# Designing a nanobody against a lipoyl-binding domain

The target is a lipoyl-binding domain-containing protein from Lactobacillaceae.

Target sequence, possibly a single domain: MNEATYFWTKEIDGKTRVGLTKAGQDELGSIKFANLPSVGDQVTAGKTLMSVEAEKAVSDIDSPVSGKIVAVNPQLDNDFDALNGEAEADAWLVDVQPA

Starting nanobody, numbered sequentially along the chain: QVQLVESGGGLVQAGGSLRLSCAASRRIDSKFLTAWFRQAPGKEREFVAKINGRGNYTTYGDSVKGRFTISRDNAEYLVYLQMDSLKPEDTAVYYCAANDRLTLGSREEDYDYWGQGTQVTVSS

Computed backbone of the complex, before any changes:
């Protein structure tokens, strides 16, 4: 997943918050397993941010931005489906500190 | 470069329990996908369970769901397989496997590091 229409970004206190648009949420579907990034990890635009598994298919979520991860949405520790709501602002993945 | 060592195998009667442990030779970070596989005599190696680096996502093979529990102790870099309600069909060599990439999967080829295996024998 790397189409620009699947992501939104917002600047929050000098950090870039990366989230999923409704189209991005619909593309991921129901997630059963994930390998999540950690605070302190370096990410590069166009490279894998995290990997998720629905039933028997694996999808890579590529980062739209480069920098250091300074926060990971704690809801991702429990259930990706909790992020499939009407408010796109709640469907955030990571906060990234630009270089 | 990572060595994995299983322990906790042995002989147990049907209905009994065992806990297997997998220890890594060096610190494993939160990206490490860890799995258990097993191989019974004359059969192909079978996926048993996997756990993500944080320990909060797990997946089980259909034949062990509800009986086996995979867990991890991140402070000690250990992964466990609690095996309850054991059946003679669970008799196999059990292998710990890992990869240190974000890549996921439940097949043998998805894992780069393997232990030597520990024998579990369930008598009727």
């Amino acid at each position: 997943m790397n189409e620009a229409t699947y992501f939104w970004t917002k600047e929050i206190d000098g950090k870039t918050r990366v989230g999923l648009t409704k189209a991005g949420q619909d593309e991921l579907g129901s997630i059963k397993f994930a390998n999540l990034p950690s605070v302190g990890d370096q990410v590069t635009a166009g490279k894998t941010l995290m990997s998720v598994e629905a039933e028997k298919a694996v999808s890579d979520i590529d980062s739209p931005v480069s920098g250091k991860i300074v926060a990971v949405n704690p809801q991702l520790d429990n259930d990706f489906d909790a992020l499939n709501g009407e408010a796109e602002a709640d469907a955030w993945l990571v906060d990234v500190q630009p270089a | 470069q990572v060595q994995l060592v299983e322990s906790g195998g042995g002989l147990v009667q049907a209905g009994g329990s065992l806990r297997l442990s997998c220890a890594a030779s060096r610190r494993i970070d939160s990206k490490f996908l860890t799995a258990w596989f097993r191989q019974a005599p004359g059969k192909e190696r079978e996926f048993v369970a996997k756990i993500n680096g944080r320990g909060n996502y797990t997946t089980y093979g259909d034949s062990v769901k509800g009986r086996f529990t995979i867990s991890r102790d991140n402070a000690e870099y250990l992964v466990y397989l609690q095996m309850d309600s054991l059946k003679p069909e669970d008799t196999a060599v059990y292998y710990c496997a890992a990869n240190d990439r974000l890549t996921l999967g439940s097949r043998e080829e998805d894992y780069d590091y393997w232990g030597q295996g520990t024998q579990v024998t369930v008598s009727s």

Every structure and every effect on binding described here comes from computation, not from experiment.

## Round 1: G105E

What happens when the binder's Gly105, in CDR3, becomes glutamate?

Prediction: G105E is predicted to be helpful. Glycine has no steady target contact, whereas Glu105 rests against the target's Val58. That packing may outweigh the like charge of nearby target Asp60. The mutation enters the parent sequence, the best design so far.

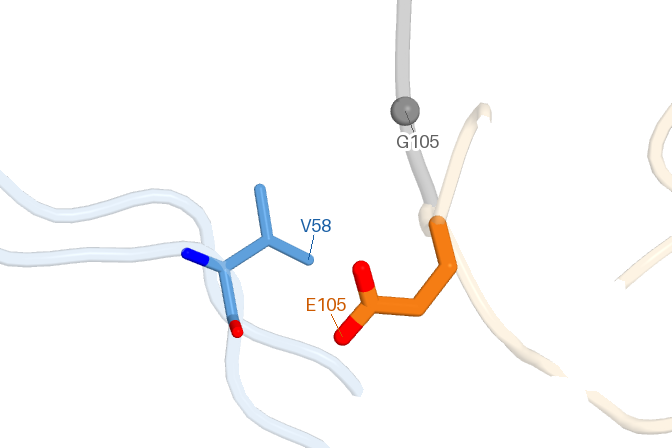
G105E beside target Val58, with the old side chain gray, the new one orange and target residues blue. Dashes in these pictures mark polar contacts in a single prediction; the text counts only contacts that most of the models share.

## Round 2: K31Q + L33F

Can CDR1 trade a charge for an amide while gaining an aromatic ring?

Prediction: K31Q + L33F is predicted to be very harmful. In the parent sequence, Lys31 lies against target Asp41 and Leu33 has no steady contact. The variant cannot be placed confidently, and the pair alone does not show which mutation is responsible.

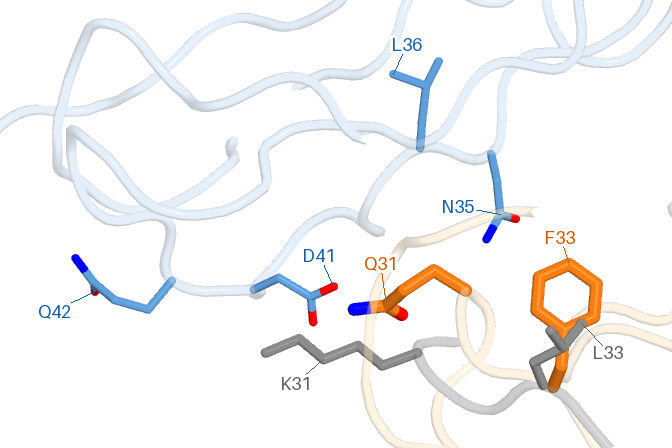
K31Q + L33F overlaid on the parent's pose, with target Asn35, Leu36, Asp41 and Gln42.

## Round 3: R54I + Y57W

How does a more hydrophobic CDR2 fare?

Prediction: Together, R54I + Y57W are predicted to be strongly harmful. The binder's Arg54 hydrogen-bonds to target Ser38 and the backbone of Leu36 and Pro37. Its Tyr57 packs against target Phe33 and Glu53, hydrogen-bonding to the latter. No reliable pose remains, perhaps because the replacements cannot reproduce those bonds.

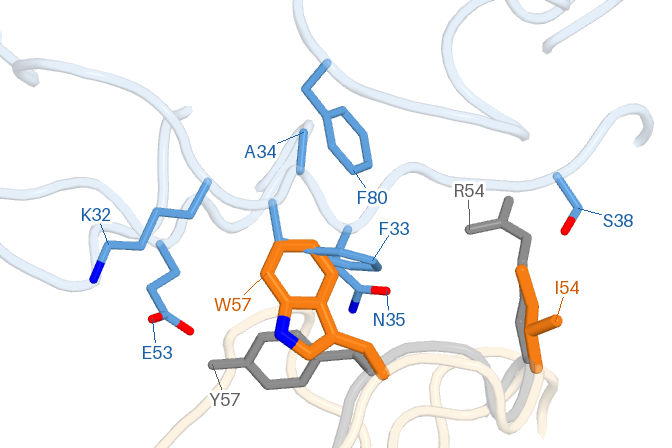
R54I + Y57W on the parent's pose, near target Phe33, Ser38 and Glu53.

## Round 4: N56M + Y57V

What if two adjacent CDR2 residues turn nonpolar?

Prediction: N56M + Y57V is predicted to be severely harmful. Both original residues lean on the target's Phe33, and the tyrosine also engages target Glu53. The variant has no dependable pose. Valine lacks tyrosine's ring and hydroxyl, but either mutation could contribute.

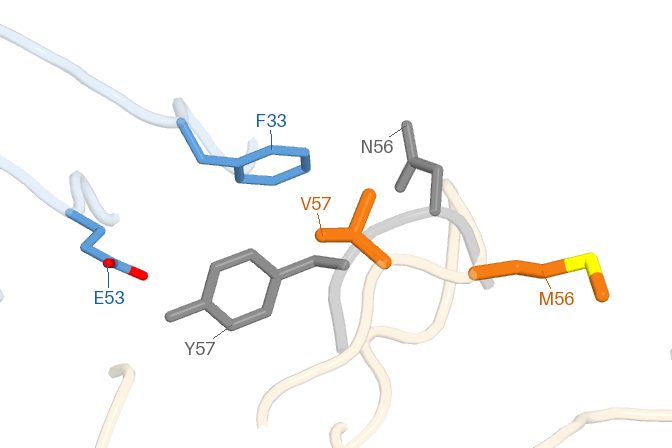
N56M + Y57V superimposed on the parent's pose, with target Phe33 and Glu53.

## Round 5: K31Q

What does glutamine at binder position 31 do by itself?

Prediction: Alone, K31Q is predicted to be harmful. Gln31 still lies against target Asp41 and even hydrogen-bonds to it, but the binder's Leu104 loses contact with target Phe33. A positive charge probably suits the aspartate better than a neutral amide does.

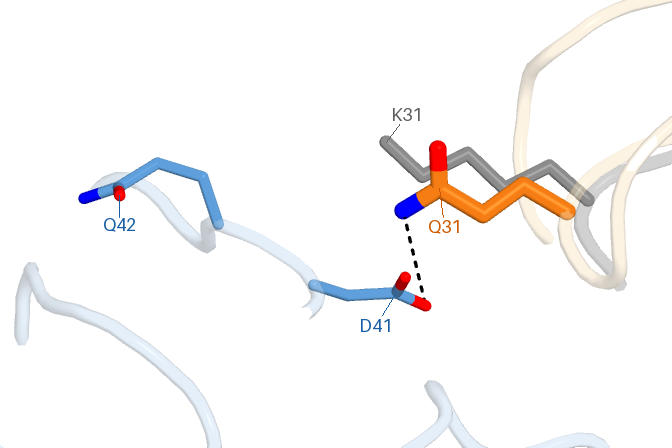
K31Q with target Asp41 and Gln42.

## Round 6: K31N

Does a shorter amide behave differently?

Prediction: K31N is also predicted to be harmful. Asn31 only grazes target Pro37 and Asp41, suggesting that reach may matter alongside charge. Elsewhere, the binder's Arg54, Leu104 and Glu105 lose contacts with the target's Leu36 backbone, Phe33 and Val58, respectively.

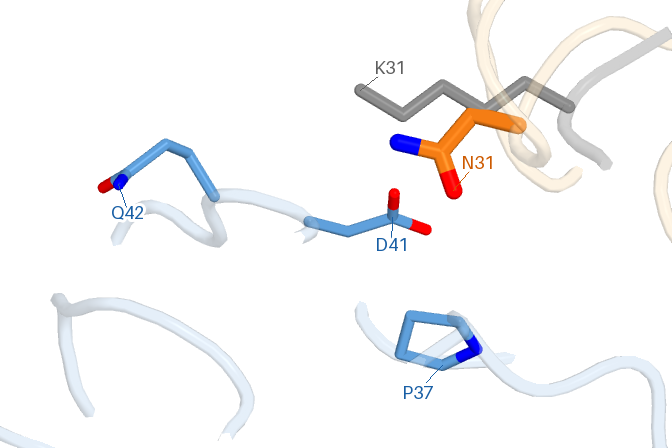
K31N with target Pro37, Asp41 and Gln42.

## Round 7: L33F

What does phenylalanine at binder position 33 do by itself?

Prediction: In this parent sequence, L33F is predicted to be harmful. The ring brushes target Asn35, where leucine has no steady contact. Among other shifts, the binder's Arg54 trades a hydrogen bond to the target's Leu36 backbone for a salt bridge with Asp77, and binder Tyr57 stops packing against target Glu53. These mixed changes give no clear explanation.

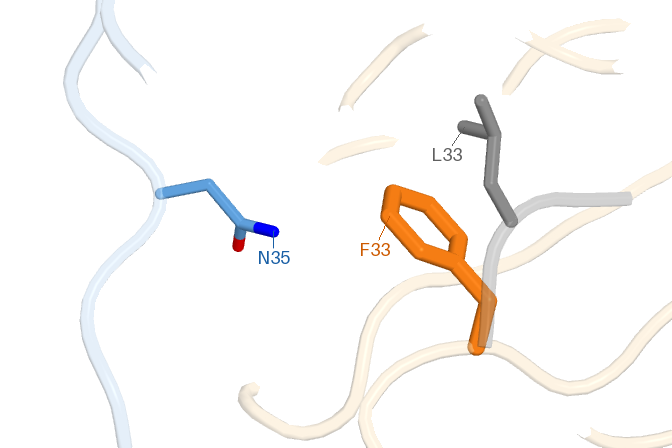
L33F beside target Asn35.

## Round 8: T103R

How does arginine compare with threonine at position 103 in CDR3?

Prediction: T103R is predicted to be very harmful. Thr103 hydrogen-bonds to target Asp60, while the variant finds no convincing pose. Arginine complements the aspartate's charge but may be too bulky for this spot.

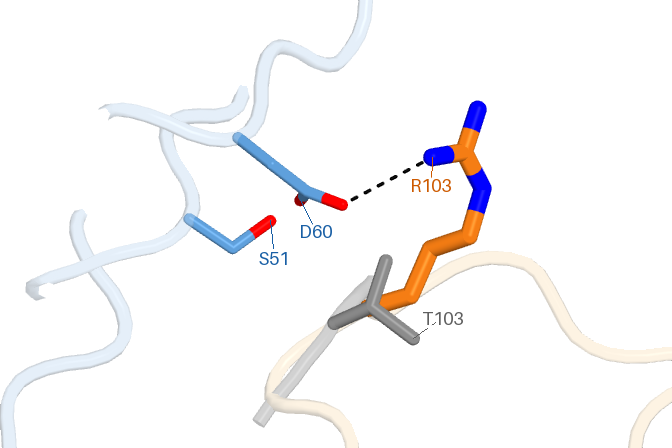
T103R with target Ser51 and Asp60.

## Round 9: Y57L

Can leucine stand in for the binder's Tyr57?

Prediction: The Y57L swap is predicted to be highly harmful. Tyrosine offers a flat ring to target Phe33 and a hydrogen bond to target Glu53. Leucine's side chain offers neither, which may be why the binder's placement becomes uncertain.

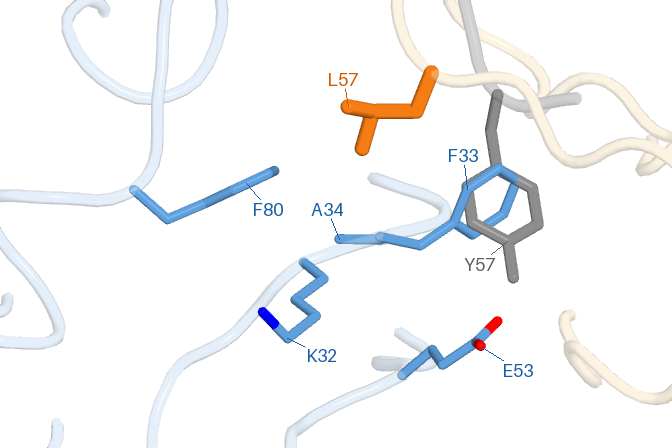
Y57L among target Lys32, Phe33, Ala34, Glu53 and Phe80.

## Round 10: Y111F

What follows from removing the hydroxyl of Tyr111 in CDR3?

Prediction: Y111F is predicted to be helpful. Neither residue touches the target steadily, so the contacts do not explain the gain. The parent sequence now carries G105E + Y111F.

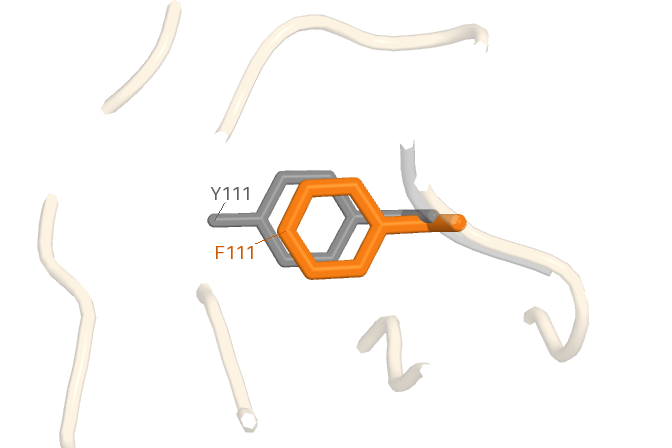
Y111F, with no target residue close enough to draw.

## Round 11: L102N

How does a polar side chain fare at position 102 in CDR3?

Prediction: L102N is predicted to be harmful. Leu102 nestles against target Leu36, Pro37, Thr48 and Leu49, and its backbone hydrogen-bonds to target Asn35. Asparagine bonds to Asn35 and the Leu49 backbone, but this apparently fails to repay the lost packing.

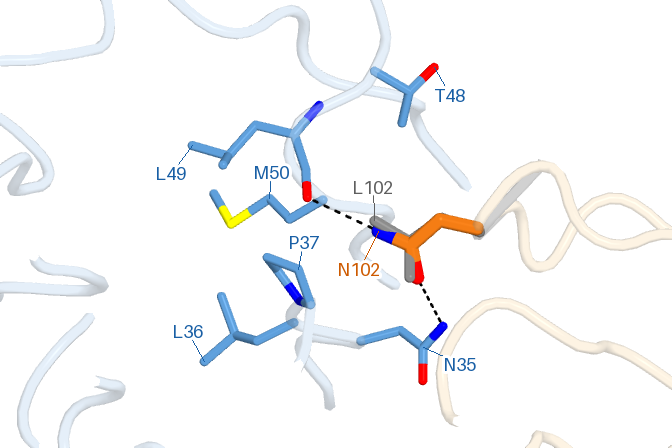
L102N with target Asn35, Leu36, Pro37, Thr48 and Leu49.

## Round 12: L33F

What does L33F do in the current parent sequence?

Prediction: This time L33F is predicted to be helpful, and it is kept. The ring again only skims target Asn35. However, binder Lys31 gains packing against target Pro37 and hydrogen bonds to target Ser38 and, through its own backbone, Asn35. The binder's Ser30, Asn52 and Arg54 each lose a hydrogen bond. The benefit seems indirect and dependent on context, since only Y111F separates this variant from round 7's.

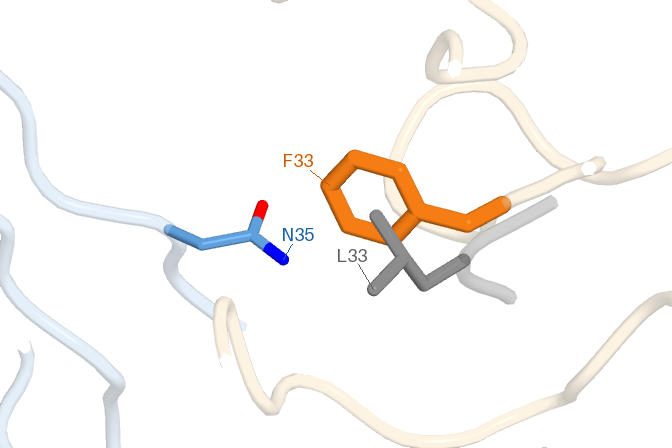
L33F next to target Asn35.

## Round 13: R54K + E105H

What if CDR2 swaps one basic residue for another while CDR3 gives up an acid?

Prediction: R54K + E105H is predicted to be helpful, and both mutations join the parent sequence. Arg54 by now hardly reaches target Asp77, whereas Lys54 forms a salt bridge with it and hydrogen-bonds to its backbone. His105 keeps the packing against target Val58 without a negative charge. Either mutation, or both, could account for the gain.

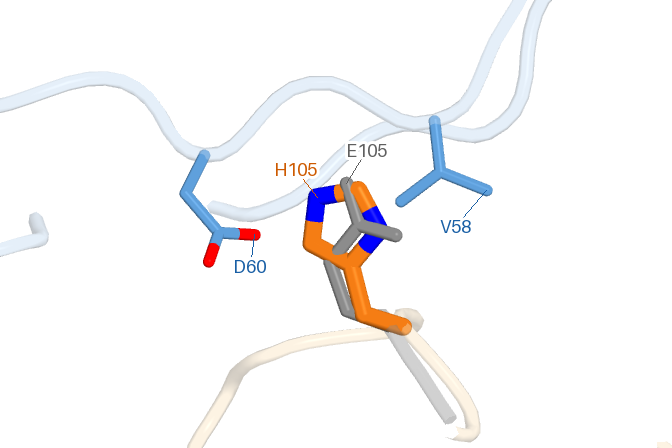
E105H with target Val58 and Asp60.

## Round 14: Y57I + H105M

Can nonpolar chains replace two of the binder's rings?

Prediction: The pair Y57I + H105M is predicted to be severely harmful. Tyr57 engages target Phe33 and Glu53, His105 meets target Val58, and without them no trustworthy pose emerges. Round 9 makes the tyrosine's loss a likely cause, leaving methionine's effect unknown.

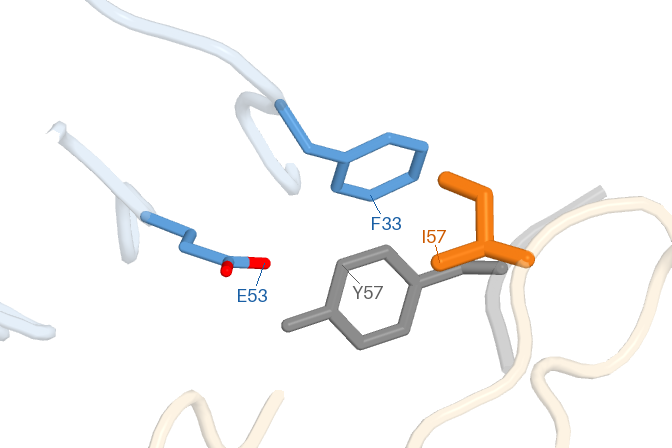
Y57I laid onto the parent's pose, with target Phe33 and Glu53.

## Round 15: Y57V

How does valine at binder position 57 fare with Asn56 left in place?

Prediction: Even alone, Y57V is predicted to be very harmful. Valine presumably cannot reproduce tyrosine's contacts with target Phe33 and Glu53, and the pose is again uncertain.

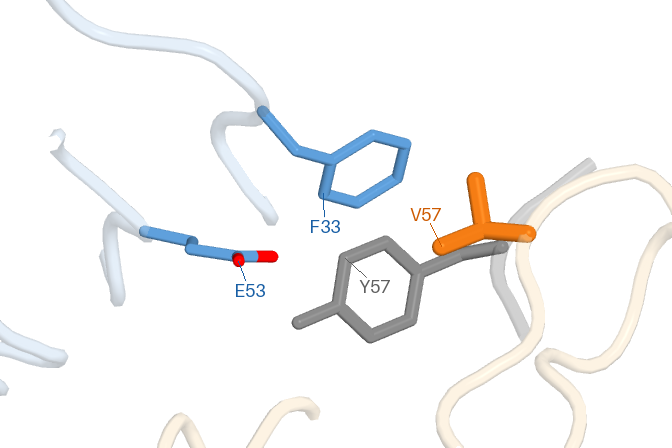
Y57V on the parent's pose, beside target Phe33 and Glu53.

## Round 16: T103I

Isoleucine branches as threonine does, so what happens when it takes binder position 103?

Prediction: T103I is predicted to be strongly harmful. The hydrogen bond to target Asp60 gives way to glancing contact with Asp60 and Ser51. The binder's Asn56 and Leu102 also lose their packing against target Phe33 and Thr48, respectively. Together with round 8, this suggests a need for a small hydrogen-bond donor.

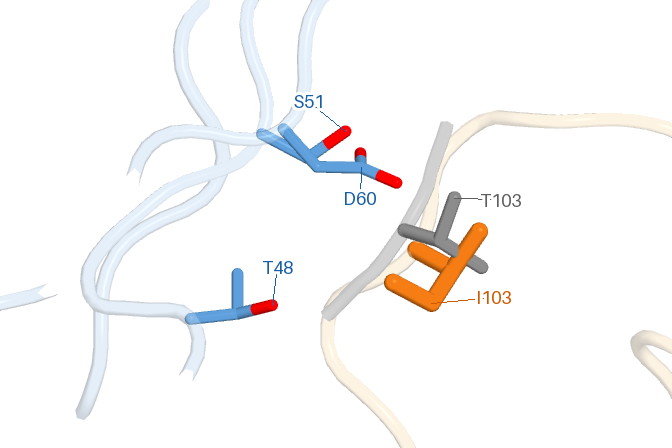
T103I with target Thr48, Ser51 and Asp60.

## Round 17: K31L

Can a purely hydrocarbon side chain serve at binder position 31?

Prediction: K31L is predicted to be highly harmful. Lys31 now forms a salt bridge with target Asp41 and also contacts Asn35, Pro37 and Ser38. Leucine holds none of these steadily, probably for lack of charge and reach, and binder Asn56 loses its packing against target Phe33.

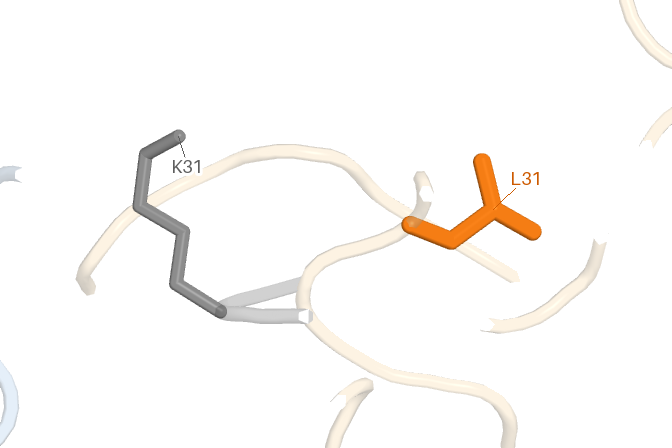
K31L with the earlier binder laid onto the new pose and no target residue close enough to draw.

## The resulting design

The best design is round 13's, which carries L33F + R54K + G105H + Y111F relative to the start. Its modelled interface is confident, and its predicted binding is far better than the starting nanobody's.

Final sequence: QVQLVESGGGLVQAGGSLRLSCAASRRIDSKFFTAWFRQAPGKEREFVAKINGKGNYTTYGDSVKGRFTISRDNAEYLVYLQMDSLKPEDTAVYYCAANDRLTLHSREEDFDYWGQGTQVTVSS

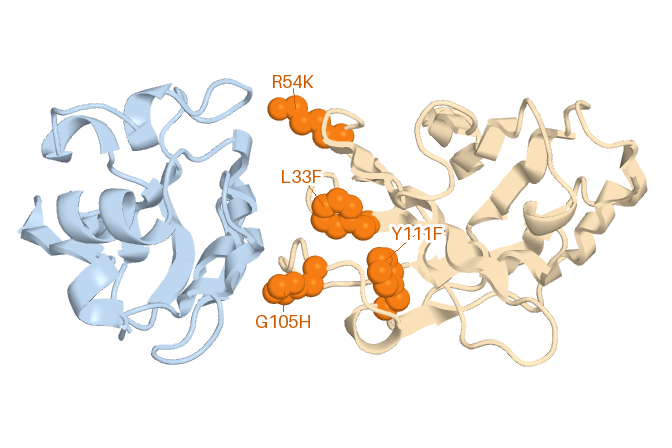
The final complex, with the target pale blue, the binder pale orange and side chains that differ from the start as orange spheres.

## What this target wants from a binder

The predictions favor a polar partner for each of four target acids. Binder position 31 prefers a long, positive lysine facing Asp41. Position 57 prefers tyrosine, which bonds to Glu53 and packs against target Phe33. Position 103 prefers a small threonine bonding to Asp60. Lysine at 54 pairs with Asp77, though its benefit is never isolated.

Packing completes the modelled interface. The binder's hydrophobic Leu102 covers target Leu36, Pro37 and Thr48. Its Leu104, never mutated, lies across the target strands bearing Phe33, Ser51 and Val58. Binder Asn56 meets target Phe33 and Asn78, and position 105 appears to favor a side chain that reaches target Val58. Phenylalanines at binder positions 33 and 111 seem to help indirectly, the former only with the latter present.

The predictions argue against aliphatic residues at binder position 57, neutral ones at 31, bulkier ones at 103, and trading the packing at 102 for hydrogen bonds.